Side-chain swaps in a minibinder against a Caldilineaceae DUF402 domain-containing protein

The binder covered a surface of the DUF402 domain-containing protein from Caldilineaceae that ran from several strands and their connecting loops to a largely hydrophobic helix near the C-terminus.

Target sequence: MLTPGAIYRFKRTNELRYYRAARTPSGVDFLYPISVNGSRIADRHPSGRRYVLLYFMTRWGKFAVGGYWLDPRKMFERAYVTDATPQDLELVTEDLADLPAVDAELDNILNRADIELDMEVWGSLLEP

Starting binder sequence: MSKVEKYKKEIKELMKETDKLADEVMKKVKSKKAKNYAQIVDIFLADIKYNLPKIKSKKMLKKIIKLLKMVIKTLKEYLQ

Structure prediction before any mutation:
């Protein structure tokens, strides 16, 4: 179980990325990346476009991973289920103010947002 | 009842069936592929639930219905 607003890291990864927990209006916990001391939150697709990875917790306690384009802001590729569970997370802090030079740009996107349902992506993931 | 309201009612009914089938797959099926599919479906249902009140397009609602029916068929196949 994630505490909304709290900051986590994955314990056993070479990626030193910080994630902030949030909860959708429908009650799904997810993690989105935040930048700490200018750390990189986005990866580059072969097309040259930038995307971030979001980790959605299924009701069975595993993460489904989705990718979101940063420009334009829409979902591009869903994802796969990881073996990662909440036990693989390390709580860093419950207070964002404890971290230096945080950039939580995605908070504005996610809080504004109306991330639109993207039926092309869902079709690609769910059609057999 | 408008067509939009009728489609949304059908979507809600299909979502209930889909949710039940995904839970059965997770409980009964050993295949990792089937379990992964059911877990991705869980996120799809949450995405629909979040967006459904805002959708006004009949075209979009029909796409959701079509995909939910395909998902139901796939989950039933995993359960056989």
């Amino acid at each position: 179980m994630l505490t909304p607003g709290a900051i986590y890291r994955f314990k056993r990864t070479n990626e030193l990325r910080y994630y902030r927990a949030a909860r959708t209006p429908s009650g799904v916990d997810f993690l989105y990346p935040i930048s700490v001391n200018g750390s990189r939150i986005a990866d580059r697709h072969p097309s040259g476009r930038r995307y971030v990875l979001l980790y959605f917790m299924t009701r069975w306690g595993k993460f489904a991973v989705g990718g979101y384009w940063l420009d334009p802001r829409k979902m591009f590729e869903r994802a796969y289920v990881t073996d990662a569970t909440p036990q693989d997370l390390e709580l860093v802090t419950e207070d964002l103010a404890d971290l230096p030079a945080v950039d939580a740009e995605l908070d504005n996107i996610l809080n504004r947002a109306d991330i639109e349902l993207d039926m092309e992506v869902w079709g690609s993931l769910l059609e057999p | 009842m408008s067509k939009v309201e009728k489609y949304k009612k059908e979507i809600k009914e299909l979502m209930k069936e889909t949710d039940k089938l995904a839970d059965e797959v997770m409980k009964k099926v050993k295949s990792k592929k089937a379990k992964n599919y059911a877990q991705i479906v869980d996120i799809f249902l949450a995405d629909i639930k979040y967006n459904l009140p805002k959708i006004k397009s009949k075209k979009m609602l029909k796409k959701i219905i079509k995909l939910l029916k395909m998902v139901i068929k796939t989950l039933k196949e995993y359960l056989q």

The 80-residue binder had three helices. Helix 1 met the target loop bearing Arg59 and Trp60, helix 3 lay along the target helix bearing Met119, Trp122 and Leu126, and helix 2 spanned both regions. All structures and binding outcomes were computer predictions, not measurements. Each variant was made from, and compared with, the best design so far.

(1) The double swap p.Lys63Ser/p.Val71Asp ranked far worse and was discarded. In helix 3, Lys63 had rested on target Met119 and Val71 on target Leu126. The variant could not be placed reliably, leaving its contacts unknown. A carboxylate beside a leucine may have been costly to bury, but neither swap was tested alone.

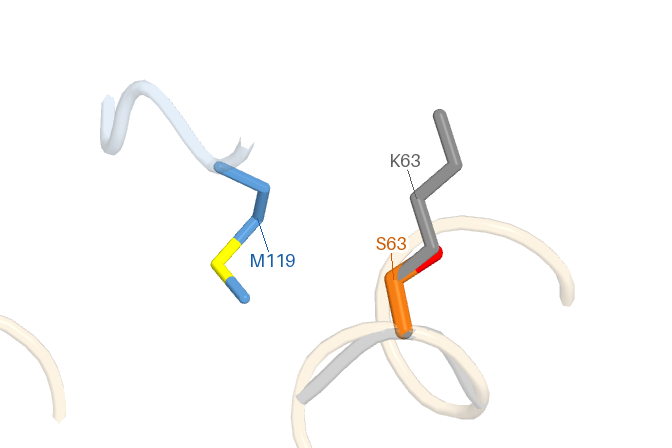
The p.Lys63Ser swap, overlaid on the earlier pose beside target Met119, with the old side chain gray, the new one orange and the target residue blue. Dashes in these pictures mark polar contacts in a single prediction; the text counts only contacts that most of the models share.

(2) With p.Gln39Asn, the design ranked better and became the best design so far. The shorter amide in helix 2 kept the hydrogen bond to target Thr58 and the packing against Thr58, Trp60 and Lys62, though not Val81. Binder Asp42 now also reached target Thr58, suggesting a closer fit against this strand.

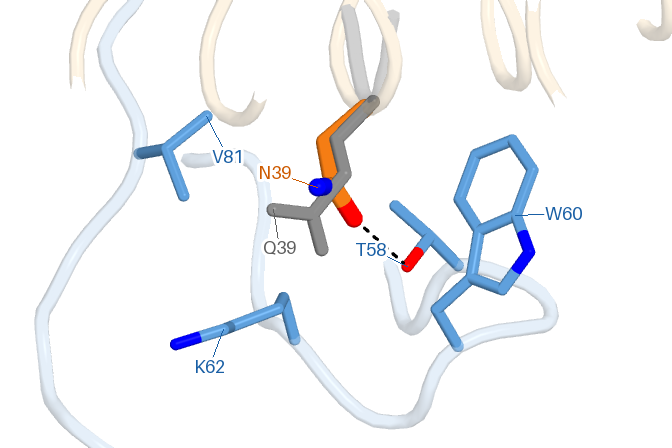
The p.Gln39Asn swap with target Thr58, Trp60, Lys62 and Val81.

(3) The pair p.Val41Leu/p.Tyr50Leu ranked about the same and was not kept. In helix 2, Leu41 turned a marginal contact with target Leu126 into packing, while Leu50 held target Pro25 but lost Ser26. Elsewhere, binder Ile40 gained target Trp122, and binder Asp19 lost its backbone hydrogen bond to target Arg59. Gains and losses may have cancelled.

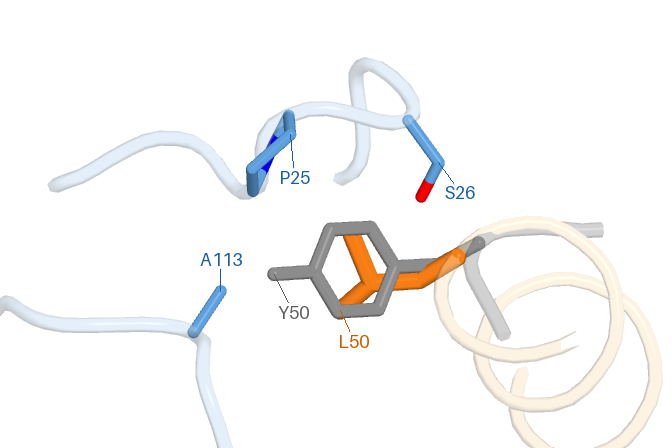
The p.Tyr50Leu swap with target Pro25, Ser26 and Ala113.

(4) The variant p.Ile43Leu/p.Tyr50Ile ranked worse and was dropped. Binder Leu43 stayed on target Phe56 and Trp122 but exchanged Thr58 for Ala64, and binder Ile50 kept target Ser26 without Pro25. Both new side chains were hydrophobic, so a poorer match of shape at either site was a plausible cause.

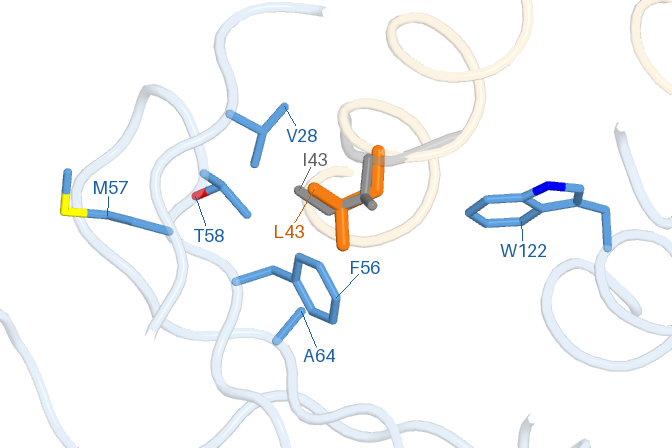
The p.Ile43Leu swap with target Phe56, Thr58, Ala64 and Trp122.

(5) Introducing p.Asn51Tyr left the ranking essentially unchanged, and Asn51 stayed. In helix 2, the asparagine had touched target Leu117. Tyrosine added packing against target Ile115 and Glu116 and a hydrogen bond to the Ile115 backbone. The contacts did not explain why this brought no predicted benefit.

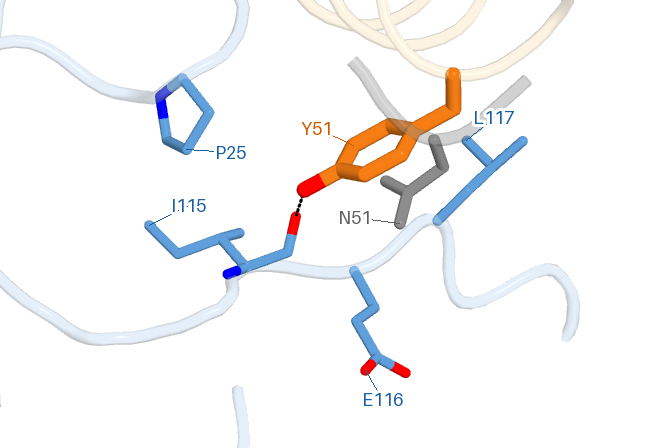
The p.Asn51Tyr swap with target Pro25, Ile115, Glu116 and Leu117.

(6) The swap p.Ala46Trp ranked worse and was set aside. Ala46, in helix 2, had only grazed target Ser26 and Val28, whereas tryptophan packed against Val28. The indole may have been too bulky to sit there comfortably.

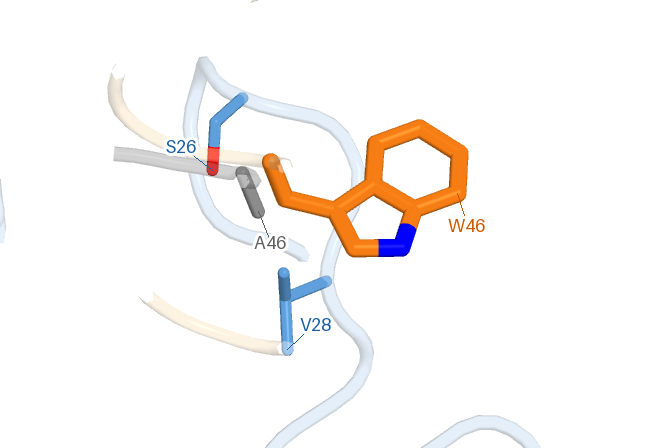
The p.Ala46Trp swap with target Ser26 and Val28.

(7) Together, p.Ala22Met/p.Asp47Gln ranked better, and both were carried forward. Met22 in helix 1 lay against target Trp60, as alanine had. Gln47 in helix 2 preserved the hydrogen bond and packing with target Trp122 and added Ile115. Binder Phe44 gained target Leu117 and Met119, although binder Asp19 lost its backbone hydrogen bond to target Arg59. A neutral amide may have suited the nonpolar surroundings better than a carboxylate, or methionine may have covered the indole more fully; the effects were not separated.

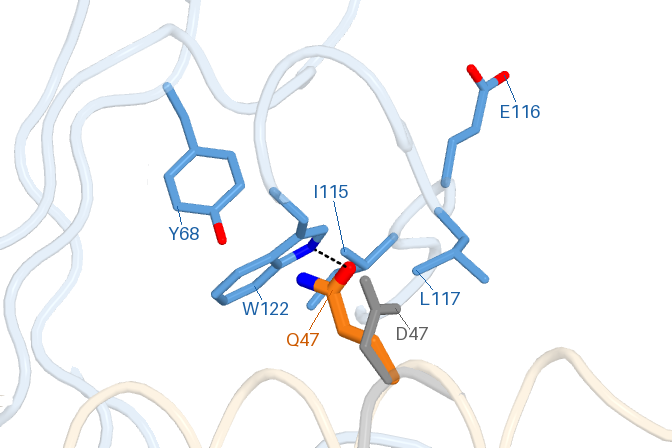
The p.Asp47Gln swap with target Ile115, Leu117 and Trp122.

(8) Combining p.Asn39Pro/p.Met60Ser gave a design that ranked worse and was not retained. Binder Pro39 lost the hydrogen bond to target Thr58 and the contact with Lys62, while Ser60 in helix 3 gave up methionine's packing against target Leu117 and Met119. The salt bridge from binder Lys32 to target Asp83 and the hydrogen bond from binder Gln47 to target Trp122 also disappeared. Proline may additionally have distorted helix 2.

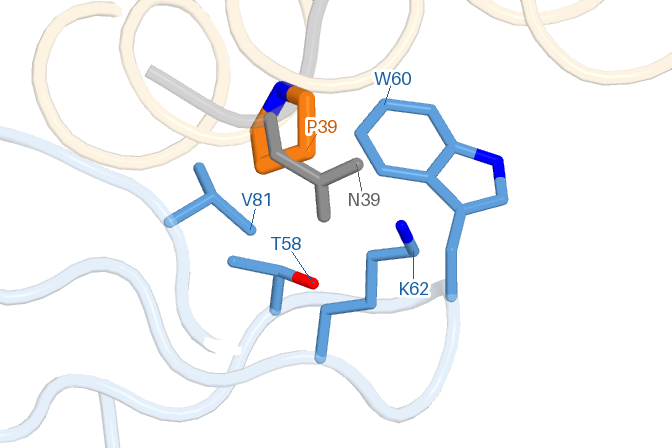
The p.Asn39Pro swap with target Thr58, Trp60, Lys62 and Val81.

(9) The pair p.Met22Val/p.Ala38Trp ranked far worse and was discarded. Binder Met22 had packed against target Trp60, which Ala38 in helix 2 only brushed. No dependable complex emerged for the variant. Crowding by the new tryptophan was one possible cause, and a short, branched valine in helix 1 another.

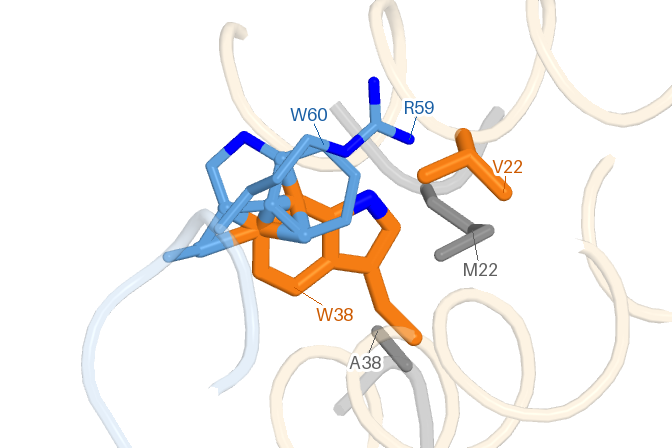
The p.Met22Val/p.Ala38Trp swaps with target Arg59 and Trp60.

(10) With p.Lys66Glu, the design ranked about level, and Lys66 remained. Neither side chain at this helix 3 position made a lasting contact with the target, which probably explained why reversing the charge mattered so little.

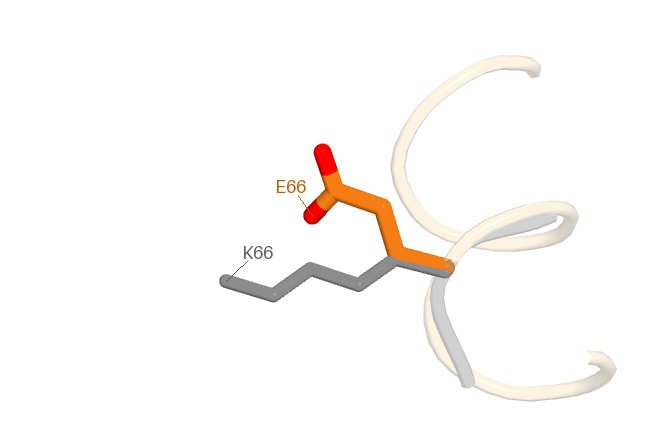
The p.Lys66Glu swap, with no target residue near enough to be drawn.

(11) The variant p.Phe44Leu/p.Val71Ala ranked worse and was dropped. Phe44 in helix 2 had touched target Leu117, Met119, Trp122 and Leu126, whereas leucine reached only Gly123. Binder Ala71 lost valine's contact with target Leu126, and binder Gln47 lost its hydrogen bond to target Trp122. Thinner packing along the target helix, from either swap or both, was a likely cause.

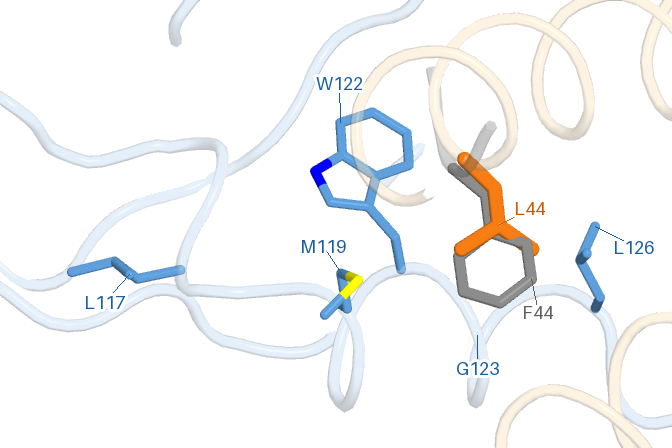
The p.Phe44Leu swap with target Leu117, Met119, Trp122, Gly123 and Leu126.

(12) The swap p.Ala38Lys ranked far worse, so alanine stayed. Binder Ala38 had made only glancing contact with target Trp60, and the lysine variant had no trustworthy placement. A residue that contributed little may nonetheless have had little room to grow.

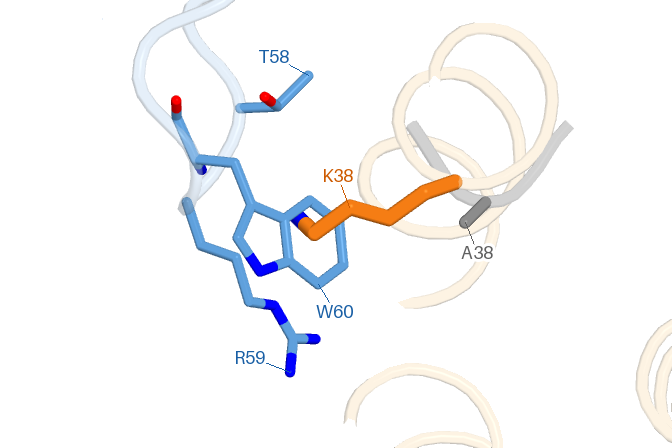
The p.Ala38Lys swap, overlaid on the earlier pose, with target Thr58, Arg59 and Trp60.

(13) Introducing p.Met26Leu produced a design that ranked far worse and was rejected. Leu26 in helix 1 still touched target Trp60, but binder Lys32, Asn39 and Ile40 lost their contacts with target Asp83, Lys62 and Val81, respectively. Branched leucine may have fitted the indole differently from flexible methionine, displacing the start of helix 2.

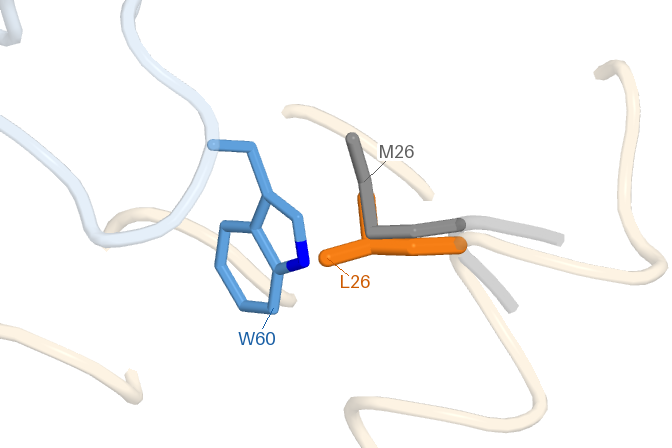
The p.Met26Leu swap with target Trp60.

(14) The variant p.Gln47Lys ranked worse and was not kept. Lysine formed a salt bridge with target Asp118 and still lay against Trp122, but lost glutamine's hydrogen bond to that residue and its contact with Ile115. Binder Phe44, Lys63 and Leu67 also lost some packing. The new charge pair apparently did not repay these losses.

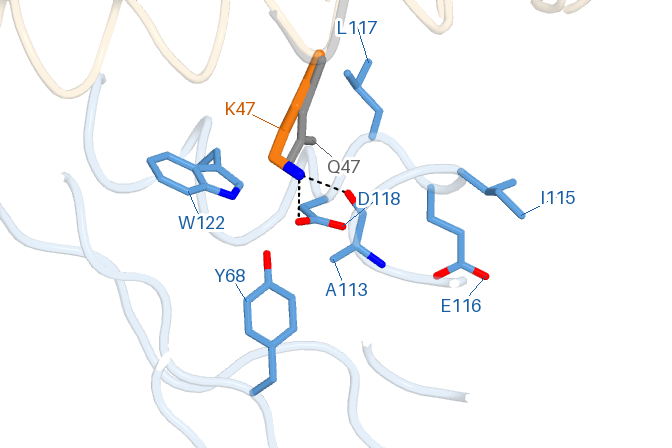
The p.Gln47Lys swap with target Ile115, Leu117, Asp118 and Trp122.

(15) With p.Ala38Tyr, the design ranked far worse and was discarded. Alanine had sat just within reach of target Trp60, whereas the tyrosine variant's position on the target was uncertain. Alongside the lysine and tryptophan variants, this suggested a size limit at binder position 38.

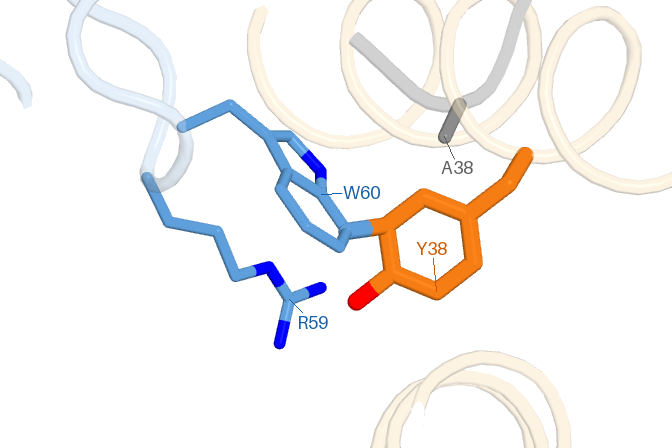
The p.Ala38Tyr swap with target Arg59 and Trp60.

(16) The double swap p.Met26Glu/p.Ile40Ala ranked far worse and was set aside. Binder Glu26 kept the packing against target Trp60 and added a hydrogen bond to it. Ala40 in helix 2 touched target Leu125 in place of Ala79 and Val81, and binder Gln47 lost its hydrogen bond to target Trp122. A partly buried charge or the loss of isoleucine's bulk could have been responsible.

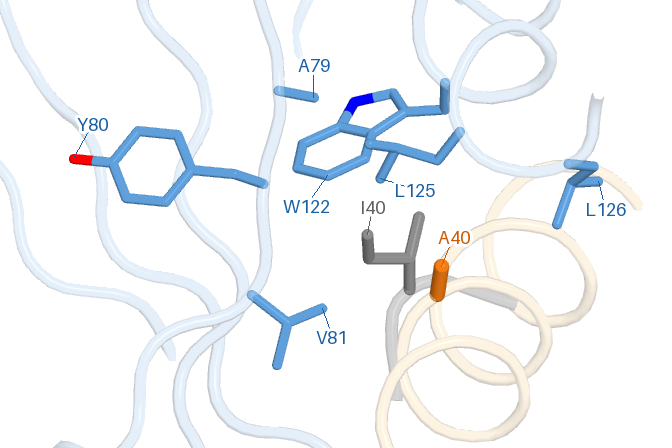
The p.Ile40Ala swap with target Ala79, Val81, Leu125 and Leu126.

(17) The swap p.Met26Arg ranked far worse, and methionine was retained. Binder Met26 had rested on target Trp60, but no reliable arrangement was found with arginine. Although arginine can stack on an indole, its charge and length seemed ill suited to this site.

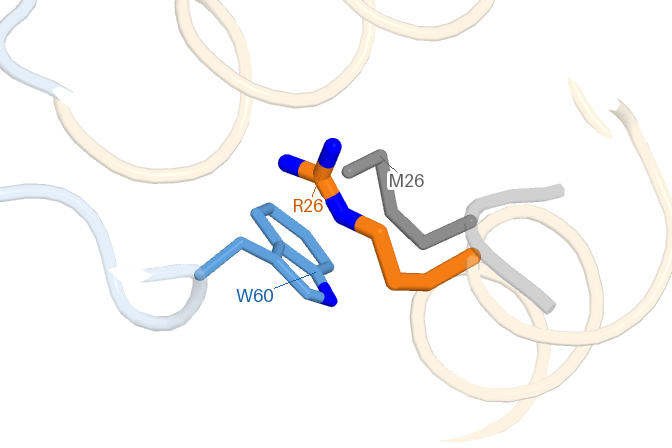
The p.Met26Arg swap with target Trp60.

(18) The variant p.Phe44Met ranked better and was adopted. Methionine kept phenylalanine's contacts with target Trp122 and Leu126 but not those with Leu117 and Met119. Binder Val41 gained packing against target Leu126, while binder Leu67 lost it. The contacts alone did not explain the improvement, though a flexible side chain may have settled more easily against the target helix.

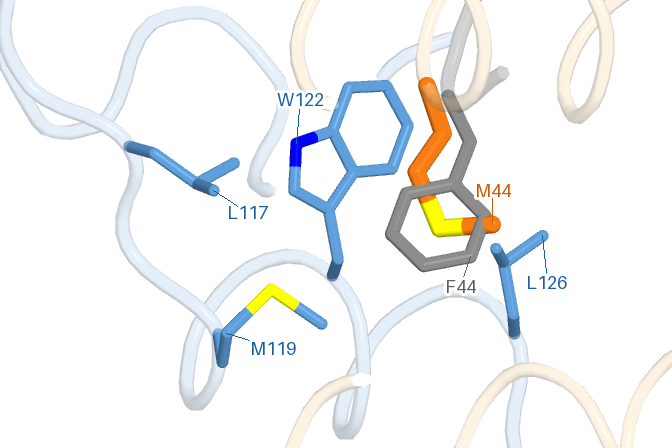
The p.Phe44Met swap with target Leu117, Met119, Trp122 and Leu126.

The best design overall carried p.Ala22Met/p.Gln39Asn/p.Phe44Met/p.Asp47Gln. It ranked far better than the starting design, and its interface was predicted with confidence.

Final binder sequence: MSKVEKYKKEIKELMKETDKLMDEVMKKVKSKKAKNYANIVDIMLAQIKYNLPKIKSKKMLKKIIKLLKMVIKTLKEYLQ

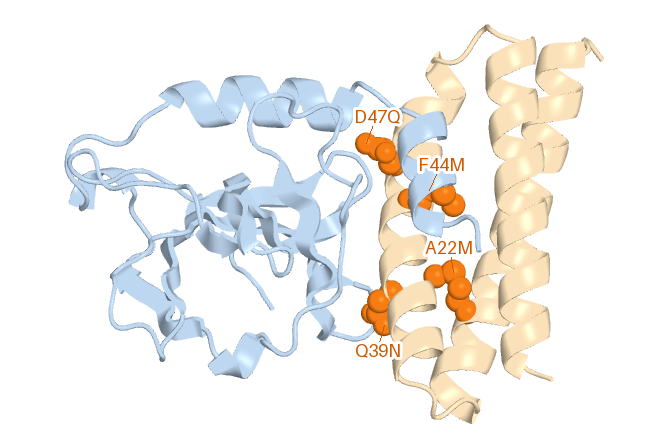
The final complex, with the target pale blue, the binder pale orange and the side chains that differ from the start as orange spheres.

Around target Thr58, Arg59 and Trp60, the predictions favored a short amide at binder position 39, methionine at 26 and a small alanine at 38. Binder Met22 also lay against target Trp60, though its benefit was never separated from that of binder Gln47. Salt bridges from binder Asp19 and Asp42 to target Arg59, and from binder Lys32 to target Asp83, were present but not tested directly.

Toward the target helix, the predictions favored flexible, nonpolar methionine at binder position 44 and a side chain at 47 able to accept a hydrogen bond from target Trp122. Binder Ile40, Ile43, Met60, Leu67 and Val71 supplied the surrounding hydrophobic packing. The predictions disfavored bulk at binder positions 38 and 46, leucine or arginine at 26, and lysine at 47, as well as paired swaps that put glutamate at 26 or proline at 39, or removed hydrophobic bulk at 40, 60 or 71. Fit appeared to matter more for predicted binding than added contacts did.